Mutating an antibody Fv against NrdH-redoxin

The target is NrdH-redoxin from Actinomycetes: MAGCAPRRSVTLIGREGCHLCGPARQIVSEVTAEFGLGFDYLSLDDRPDLEARYRDLIPVVLIDGHMHQYWRIDRQRLAGVLRPTTAAQENAVLNLGRSRRRH

The starting Fv, numbered sequentially along each chain, is: VH: QVQLKESGPGLVAPSQSLSITCTVSGFSVEYSALNWVRQPPGKGLEWLGMILPDGSTSYNSALKSRLSISKDNSKSQVFLKMNSLHTDDTARYYCARHYRGSIMYWGQGTTLTVSS VL: DIQMTQSPASLSASVGETVTITCRASGNIDNEVAWYQQKQGKSPQLLVYYANKLADGVPSRFSGSGSGTQYSLKINSLQPEDFGSYYCQHSDQDIVTFGGGTKLEIK

Co-folded model of the target and the binder:
């Protein structure tokens, strides 16, 4: 993607049967899509090595490998962390104006 | 296997400060959210605050100016400090672990009496 | 901040009766309600979370229900061990709020 800021990494850690994980997955899916991003889903059922670290906190959202939110994911806080910086936003707007408008 | 145990001074004079320690085993303080909750004799539960895995804290707004929660991950300990004690602060003080969004594991509590 | 108004404050009932305790939130809390039992001299214990899910080991005579701002804990066919105090609780990531409690006494 020409002119985009460095791609952000978003990971959702959860487990089947976790009552908060469905709502969290919906929010993460919707918000990342607004920014043209995907996300990785990681189930603790597949990663017993991570159980002790995350089992109390699932669902956990990692941004660039760092814990961002857990339990009840706030849509606005997630969108805020995914917004480009002011300089990156201005560069992205300028590149979009050049690339996409000139079909 | 999960255990939380509170220890504190038992009896404190008004205007002094309280320090209570919660020592845990069977889980990692580093990766957990720990709460403090108190209960005056014959009364209901009152949440005081919590400390999150990253060390950030939140507090009951009515008590925030007098409260401090901290932790030592290497000692598996969480600390409650409360300043400017009143006789109204007489209560049983619990530490408790959040588990997947709910307060699930409670210590036995320790009694604080504030008496002149 | 969400306030939780719990009623009744006290309740007397006989073994074998069915009782209902209610909690009203000051705004929509989307089922983020837990219920706790506290027997005299003991620590609270989680009974119900997410409005209607039983915690492990809780007898099926306990049930939670409700939506929006109105939530209830129902105890069918009371047993002697059920007498004590009950609390509803709402939490978000940053704040925990307990209801005022209900003392359930044997008649």
């Amino acid at each position: 993607m020409a002119g985009c800021a460095p791609r952000r990494s978003v990971t959702l850690i959860g487990r089947e049967g976790c009552h908060l994980c469905g709502p969290a997955r919906q929010i993460v899916s919707e918000v990342t899509a607004e920014f043209g991003l995907g996300f990785d889903y990681l189930s603790l059922d597949d990663r017993p090595d991570l159980e002790a670290r995350y089992r109390d906190l699932i669902p956990v959202v990692l941004i660039d490998g760092h814990m961002h939110q857990y339990w009840r994911i706030d849509r606005q806080r997630l969108a805020g962390v995914l917004r480009p910086t002011t300089a990156a936003q201005e560069n992205a707007v300028l590149n979009l104006g050049r690339s996409r408008r000139r079909h | 296997q999960v255990q939380l145990k509170e220890s504190g001074p038992g009896l404190v004079a008004p205007s002094q400060s309280l320090s209570i320690t919660c020592t845990v085993s069977g889980f990692s303080v580093e990766y957990s959210a720990l709460n403090w909750v108190r209960q005056p004799p014959g009364k209901g539960l009152e949440w005081l605050g919590m400390i999150l895995p990253d060390g950030s804290t939140s507090y009951n707004s009515a008590l925030k100016s007098r409260l401090s929660i901290s932790k030592d991950n290497s000692k598996s300990q969480v600390f409650l400090k409360m300043n400017s004690l009143h006789t109204d602060d007489t209560a049983r003080y619990y530490c408790a672990r959040h588990y997947r969004g709910s307060i699930m594991y409670w210590g036995q509590g320790t009694t604080l009496t504030v008496s002149s | 901040d969400i306030q939780m108004t719990q009623s009744p404050a006290s309740l007397s009932a006989s073994v074998g009766e069915t009782v209902t305790i209610t909690c009203r939130a000051s705004g929509n809390i989307d089922n983020e309600v837990a219920w706790y039992q506290q027997k005299q001299g003991k620590s609270p214990q989680l009974l119900v979370y997410y409005a209607n899910k039983l915690a492990d080991g809780v007898p099926s005579r306990f049930s939670g229900s409700g939506s929006g701002t109105q939530y209830s804990l129902k105890i069918n066919s009371l047993q002697p061990e059920d007498f004590g105090s009950y609390y509803c609780q709402h939490s978000d990531q940053d704040i925990v709020t307990f209801g005022g409690g209900t003392k359930l006494e044997i008649k």

Every structure here is computed, and every statement about binding comes from a prediction for the interface rather than a measurement.

The first trial makes heavy-chain Y31I, in CDR-H1, and computed binding goes down. The tyrosine lies against the target's R53, whereas with isoleucine the complex cannot be modelled with confidence. A broad ring may suit the arginine better than a short, branched side chain, but there are no reliable new contacts to check. The starting design remains the reference.

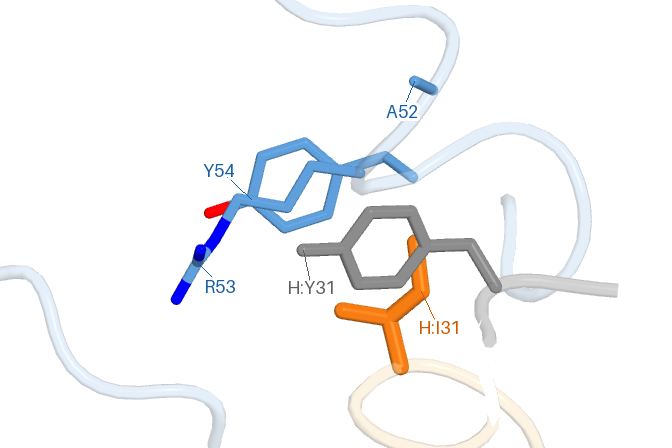
Heavy-chain Y31I near target A52, R53 and Y54, with the old side chain gray, the new one orange and the target's residues blue. Throughout, dashed lines are the polar contacts of just the one model drawn; only those that persist from model to model count as bonds in the text.

Next comes light-chain E32V, in CDR-L1, and computed binding goes up sharply. Valine still touches the target's R72 but gives up the glutamate's salt bridge to it. Elsewhere, the light-chain N28 backbone hydrogen-bonds to R72, while heavy-chain M50 and light-chain S91 reach target Y70 and W71; polar links to target D56 and R77 are lost. A smaller, uncharged residue may let the surrounding loops settle better, outweighing the salt bridge. This design becomes the reference.

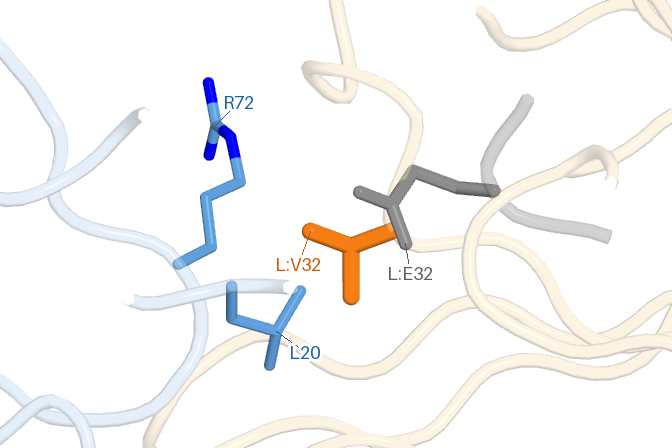
Light-chain E32V beside target L20 and R72.

With light-chain Y50K, in CDR-L2, computed binding goes down. Both side chains touch the target's H19 and L20, so the contacts alone do not explain the drop. A flat ring is plausibly a better partner for histidine and leucine than a flexible, charged lysine. Y50 stays.

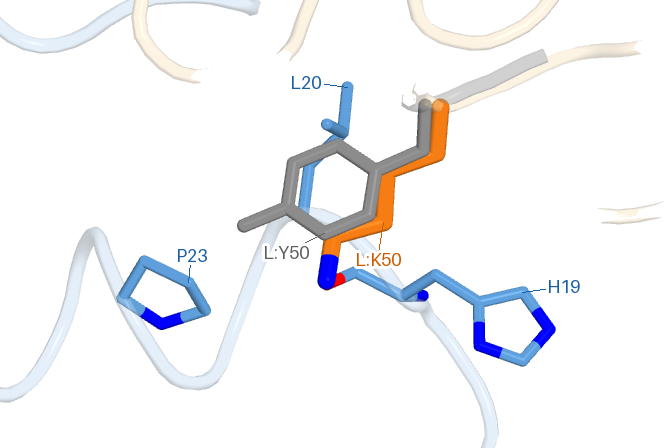
Light-chain Y50K with target H19, L20 and P23.

Heavy-chain R100G, in CDR-H3, is paired with light-chain A55Q, in CDR-L2, and computed binding goes down. The arginine hydrogen-bonds to the backbone of target R55, shares a backbone hydrogen bond with D56 and rests against I58, although it sits near the like-charged R15. Glycine only grazes this region. Light-chain position 55 has no stable contact either way, which makes the missing arginine the likelier cause. Neither mutation is kept.

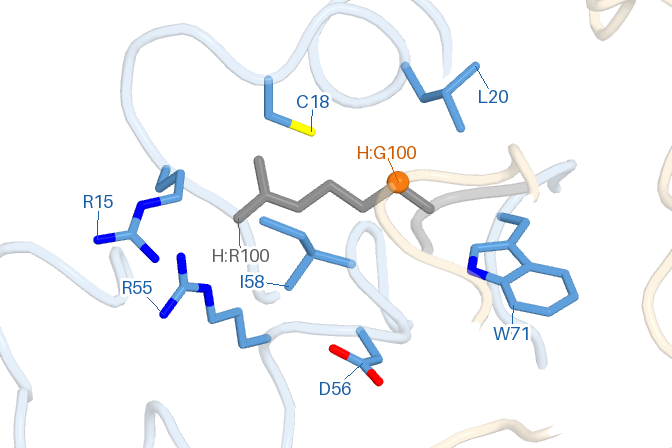
Heavy-chain R100G among target R15, R55, D56, I58 and W71.

Heavy-chain A33L, in CDR-H1, leaves computed binding about level. Leucine meets the target's W71, as alanine does, while heavy-chain M50 loses touch with Y70 and W71. The added bulk may just trade one hydrophobic contact for another, and the reference stands.

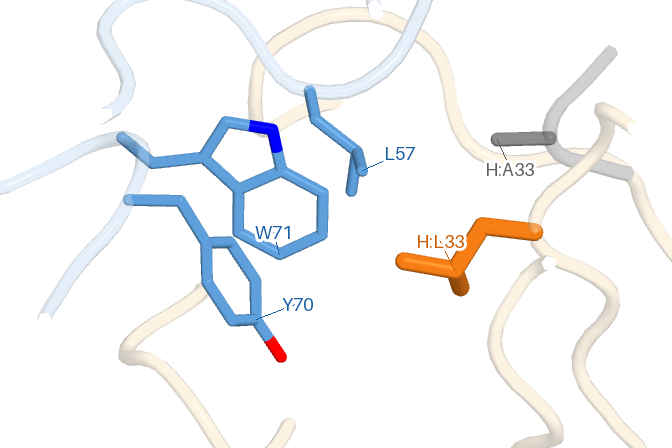
Heavy-chain A33L near target L57, Y70 and W71.

A trial combining heavy-chain L52E and H98Q with light-chain V32A sends computed binding up by a large margin. In CDR-H2, glutamate replaces a nonpolar contact with the target's Y70 by a hydrogen bond, a good match for a tyrosine. In CDR-H3, glutamine lies against W71 as histidine did. The alanine only brushes R72, and the light-chain I29 backbone now hydrogen-bonds to that arginine. Heavy-chain S32 and the heavy-chain R100 backbone also gain hydrogen bonds, to target D56 and H19. The credit cannot be divided, and all three mutations enter the new reference.

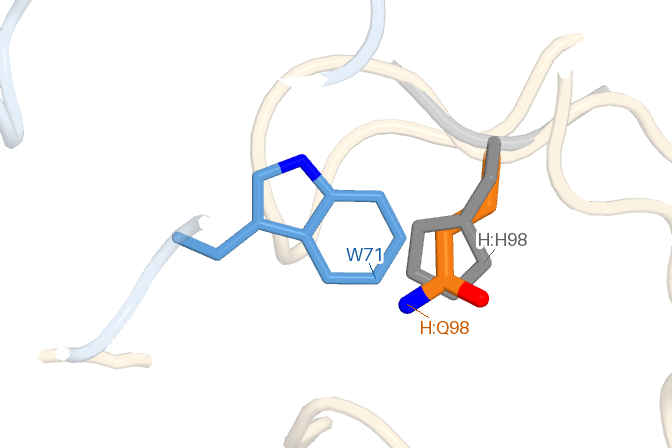
Heavy-chain H98Q beside target W71.

When heavy-chain R100W joins light-chain D30P and Y49W, computed binding goes down steeply. Tryptophan at 100 preserves the links to target R55, D56 and I58, but the backbone hydrogen bond to H19 disappears. Proline removes a CDR-L1 salt bridge to target R72, and the neighboring I29 backbone lets go of R72 too. Framework position 49 touches H19 with either ring. The lost polar contacts could account for the drop, though no mutation is isolated. The set is discarded.

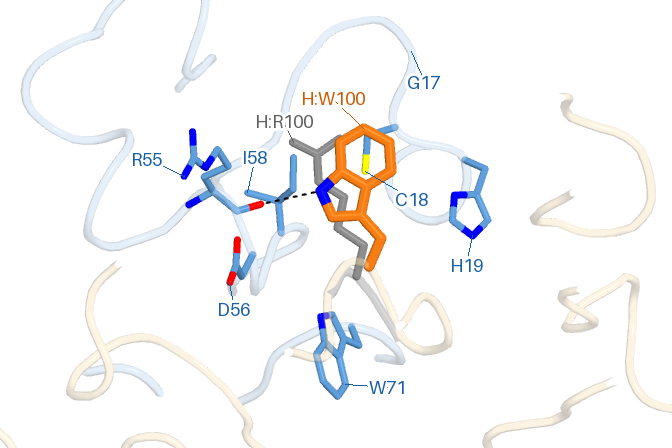
Heavy-chain R100W with target H19, R55, D56, I58 and W71.

Heavy-chain P53G and R100N, together with light-chain Y50W, take computed binding far down. In the reference, the CDR-H2 proline touches target L57, the arginine holds the R55 to I58 stretch, and the tyrosine covers H19 and L20. The mutant has no dependable modelled arrangement, so the damage cannot be traced to any one site. The reference is unchanged.

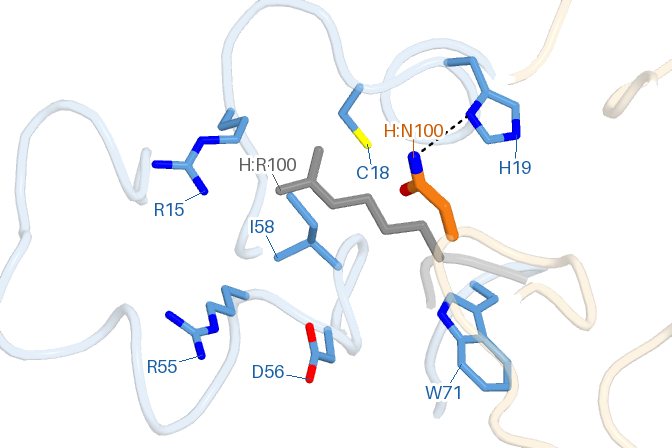
Heavy-chain R100N near target R15, H19, R55, D56 and I58.

For heavy-chain A33I with G101A, computed binding goes down. Isoleucine extends position 33's reach from the target's W71 to L57 and Y70, and alanine at 101, in CDR-H3, settles against W71 where glycine hardly reached. However, heavy-chain P53 loses L57 and heavy-chain R100 loses its backbone hydrogen bond to H19. The new contacts may come at their neighbors' expense, and both mutations are dropped.

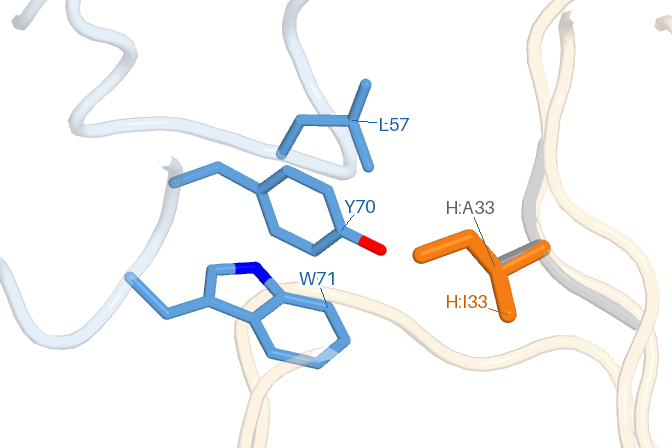
Heavy-chain A33I by target L57, Y70 and W71, with the old binder laid onto the new pose.

At the same positions, heavy-chain A33V and G101M make computed binding go up. Valine touches the target's Y70 and W71 without displacing heavy-chain P53 from L57. Methionine spans L20, W71 and R72, and its flexible, nonpolar chain seems suited to space that glycine left open. Heavy-chain S102 gains a hydrogen bond to H19 and light-chain Q93 gains one to the R72 backbone, while binder backbone bonds to H19 and R72 are lost. The pair, whose separate effects are unknown, is carried into the reference.

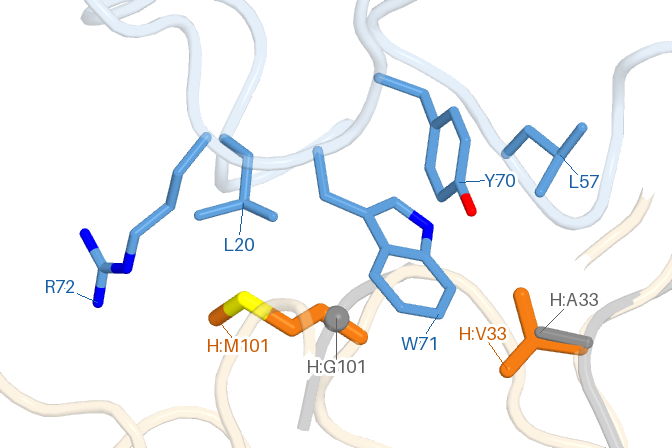
Heavy-chain G101M and A33V against target L20, L57, Y70, W71 and R72.

Computed binding holds roughly steady with light-chain K53S and D92S. In CDR-L2, serine hydrogen-bonds to the target's H19, which lysine simply leaned on, but heavy-chain S102 loses its own bond to H19. In CDR-L3, the D92 salt bridge to target R72 goes, while light-chain D30 engages R72 more closely. Gains and losses appear to cancel, so the reference stays.

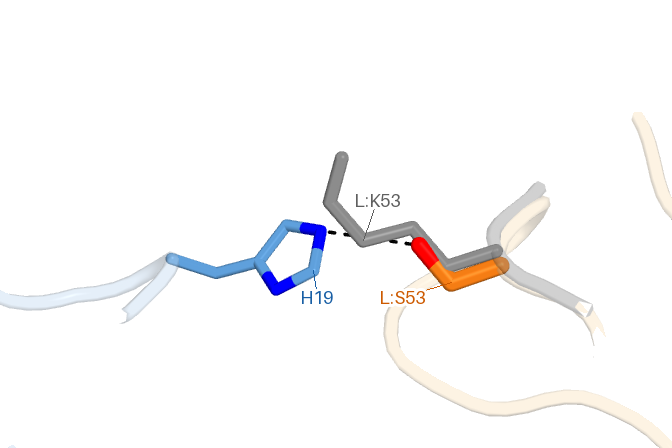
Light-chain K53S beside target H19.

Heavy-chain R100F is tried alone, and computed binding goes down a long way. Phenylalanine contacts the target's L20 and I58 and retains the backbone bond with D56, but it cannot donate the arginine's hydrogen bond to the R55 backbone. Hydrogen bonds from heavy-chain G26 and S102 and light-chain Q93 vanish as well. Escaping the like charge of target R15 does not compensate. Since tryptophan retained the R55 bond in a design that also fell, arginine's slender shape may matter alongside its hydrogen bonding. R100 is retained.

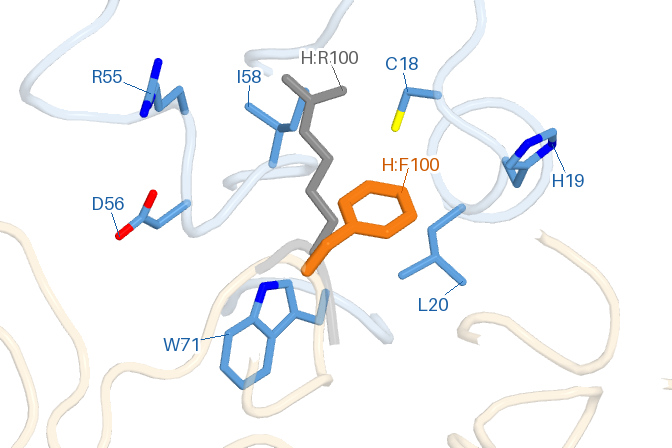
Heavy-chain R100F among target H19, L20, R55, D56 and I58.

Heavy-chain Y31R, R97K and Y99L together bring computed binding down heavily. Arginine at 31 still touches the target's R53, but now sets one positive charge against another. In CDR-H3, lysine preserves the salt bridge to target D56, and leucine contacts D56 as tyrosine did. Heavy-chain G26 and S32 lose their hydrogen bonds to R55 and D56. Repulsion is a plausible contributor, though untested alone, and the mutations are set aside.

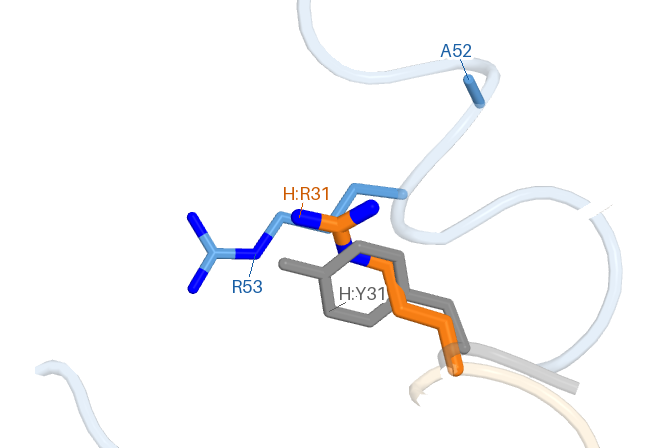
Heavy-chain Y31R next to target A52 and R53.

With heavy-chain R97Q and light-chain A32W and D92Q, computed binding goes down markedly. The glutamines give up the salt bridges to target D56 and R72, respectively, and make only glancing contact. Tryptophan adds bulk against L20 and R72, and heavy-chain G26 and S32 again lose their hydrogen bonds. Because D92 was replaced earlier without a net cost, the lost charge at 97 or crowding at light-chain 32 seems more suspect. None is adopted.

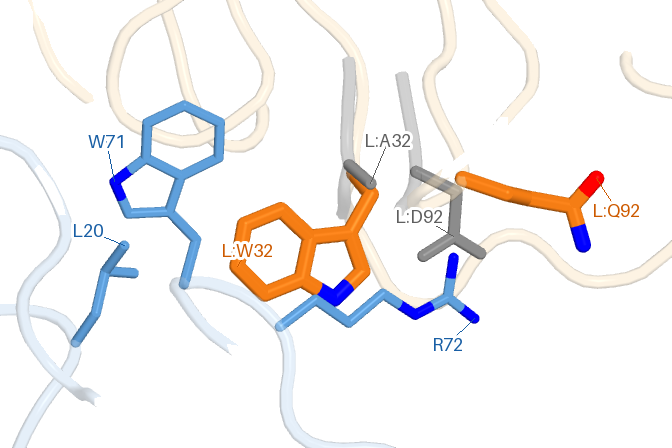
Light-chain A32W and D92Q near target L20, W71 and R72, with the old binder laid onto the new pose.

Heavy-chain Y99S with light-chain K53S and Q93D makes little difference to computed binding. The serines add hydrogen bonds to target D56 and H19, respectively. In CDR-L3, aspartate gives up the glutamine's contact with W71 and its hydrogen bonds to the Y70 and R72 backbone. The binder shifts, bringing heavy-chain Y31 and P53 against target M67 while heavy-chain G26 and S32 lose their bonds. This looks like a different but comparable fit, and the reference holds.

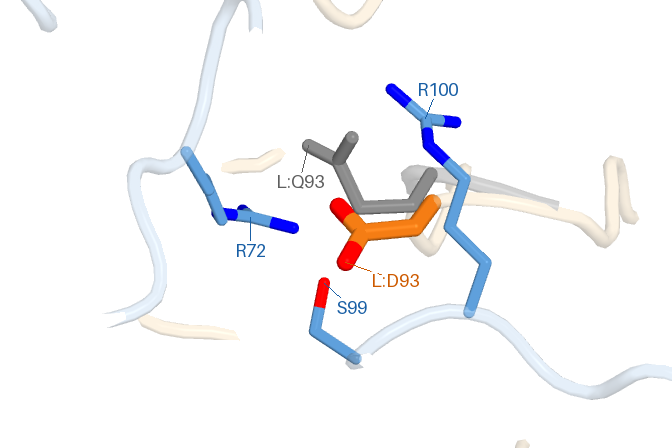
Light-chain Q93D near the target's R72, S99 and R100, with the old binder laid onto the new pose.

After heavy-chain S102V and light-chain Y50F, computed binding is essentially unchanged. Valine, in CDR-H3, loses the serine's hydrogen bond to the target's H19. Phenylalanine stays against H19 and also reaches L20. Set beside the lysine result, this suggests that the ring at light-chain 50 matters more than its hydroxyl. The pair is not carried forward.

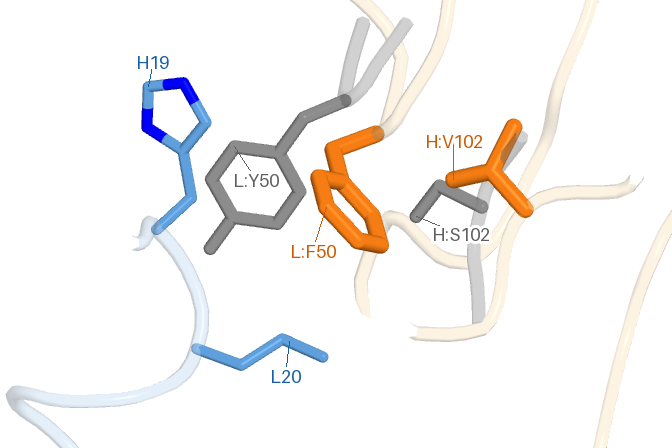
Light-chain Y50F and heavy-chain S102V with target H19 and L20.

Heavy-chain Y99R and M101Y drive computed binding well down. Arginine adds a salt bridge to the target's D56, but tyrosine at 101 touches only L20, giving up the methionine's contacts with W71 and R72. The binder shifts, and heavy-chain G26 and S32 lose their hydrogen bonds. A rigid ring may fit poorly where methionine can bend, although the arginine could share the blame. Both are rejected.

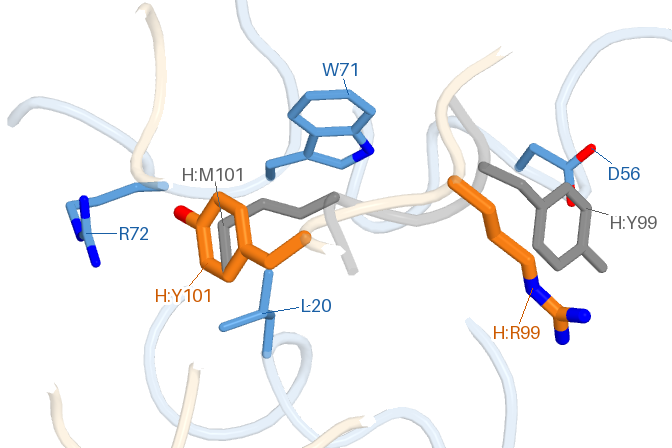
Heavy-chain M101Y and Y99R near target L20, D56, W71 and R72, with the old binder laid onto the new pose.

The best design is the standing reference, with heavy-chain A33V, L52E, H98Q and G101M and light-chain E32A, reached by way of valine. Its interface is modelled with confidence, and its computed binding is far above that of the start.

Its sequence is: VH: QVQLKESGPGLVAPSQSLSITCTVSGFSVEYSVLNWVRQPPGKGLEWLGMIEPDGSTSYNSALKSRLSISKDNSKSQVFLKMNSLHTDDTARYYCARQYRMSIMYWGQGTTLTVSS VL: DIQMTQSPASLSASVGETVTITCRASGNIDNAVAWYQQKQGKSPQLLVYYANKLADGVPSRFSGSGSGTQYSLKINSLQPEDFGSYYCQHSDQDIVTFGGGTKLEIK

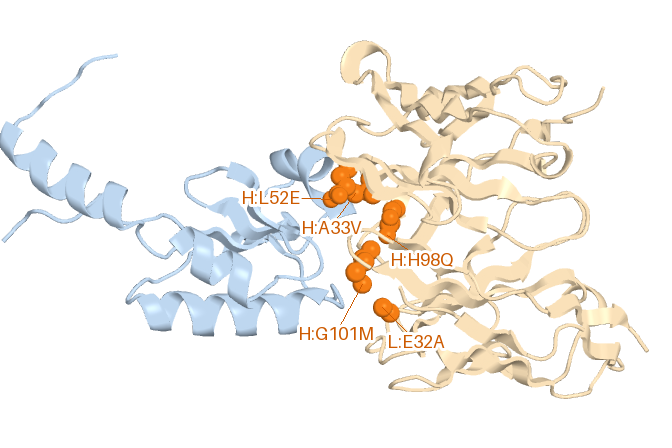
The final complex, with the target pale blue, the binder pale orange and side chains that differ from the start as orange spheres.

Around the target's R53 to I58, the predictions favor tyrosine at heavy-chain 31 against R53, a positive residue at heavy-chain 97 paired with D56, and arginine at heavy-chain 100. Every design that replaces that arginine has lower computed binding, despite the nearby target R15.

Across the target's L20, Y70, W71 and R72, they favor moderate nonpolar side chains, with valine at heavy-chain 33 and methionine at 101. These are accompanied by glutamate at heavy-chain 52 hydrogen-bonding to Y70 and glutamine at 98 against W71, though all four arrived in combinations. Light-chain 32 does best small and uncharged, with light-chain D30 and D92 supplying the negative charge for R72. The target's H19 suits a tyrosine or phenylalanine ring at light-chain 50, while light-chain 53 and heavy-chain 102 appear more tolerant.

The predictions argue against lysine at light-chain 50 and isoleucine at heavy-chain 31. Less certainly, they disfavor a positive charge facing target R53 and large rings at light-chain 32 or heavy-chain 101. An added contact or salt bridge is not expected to help if the surrounding loops lose their hold to make it.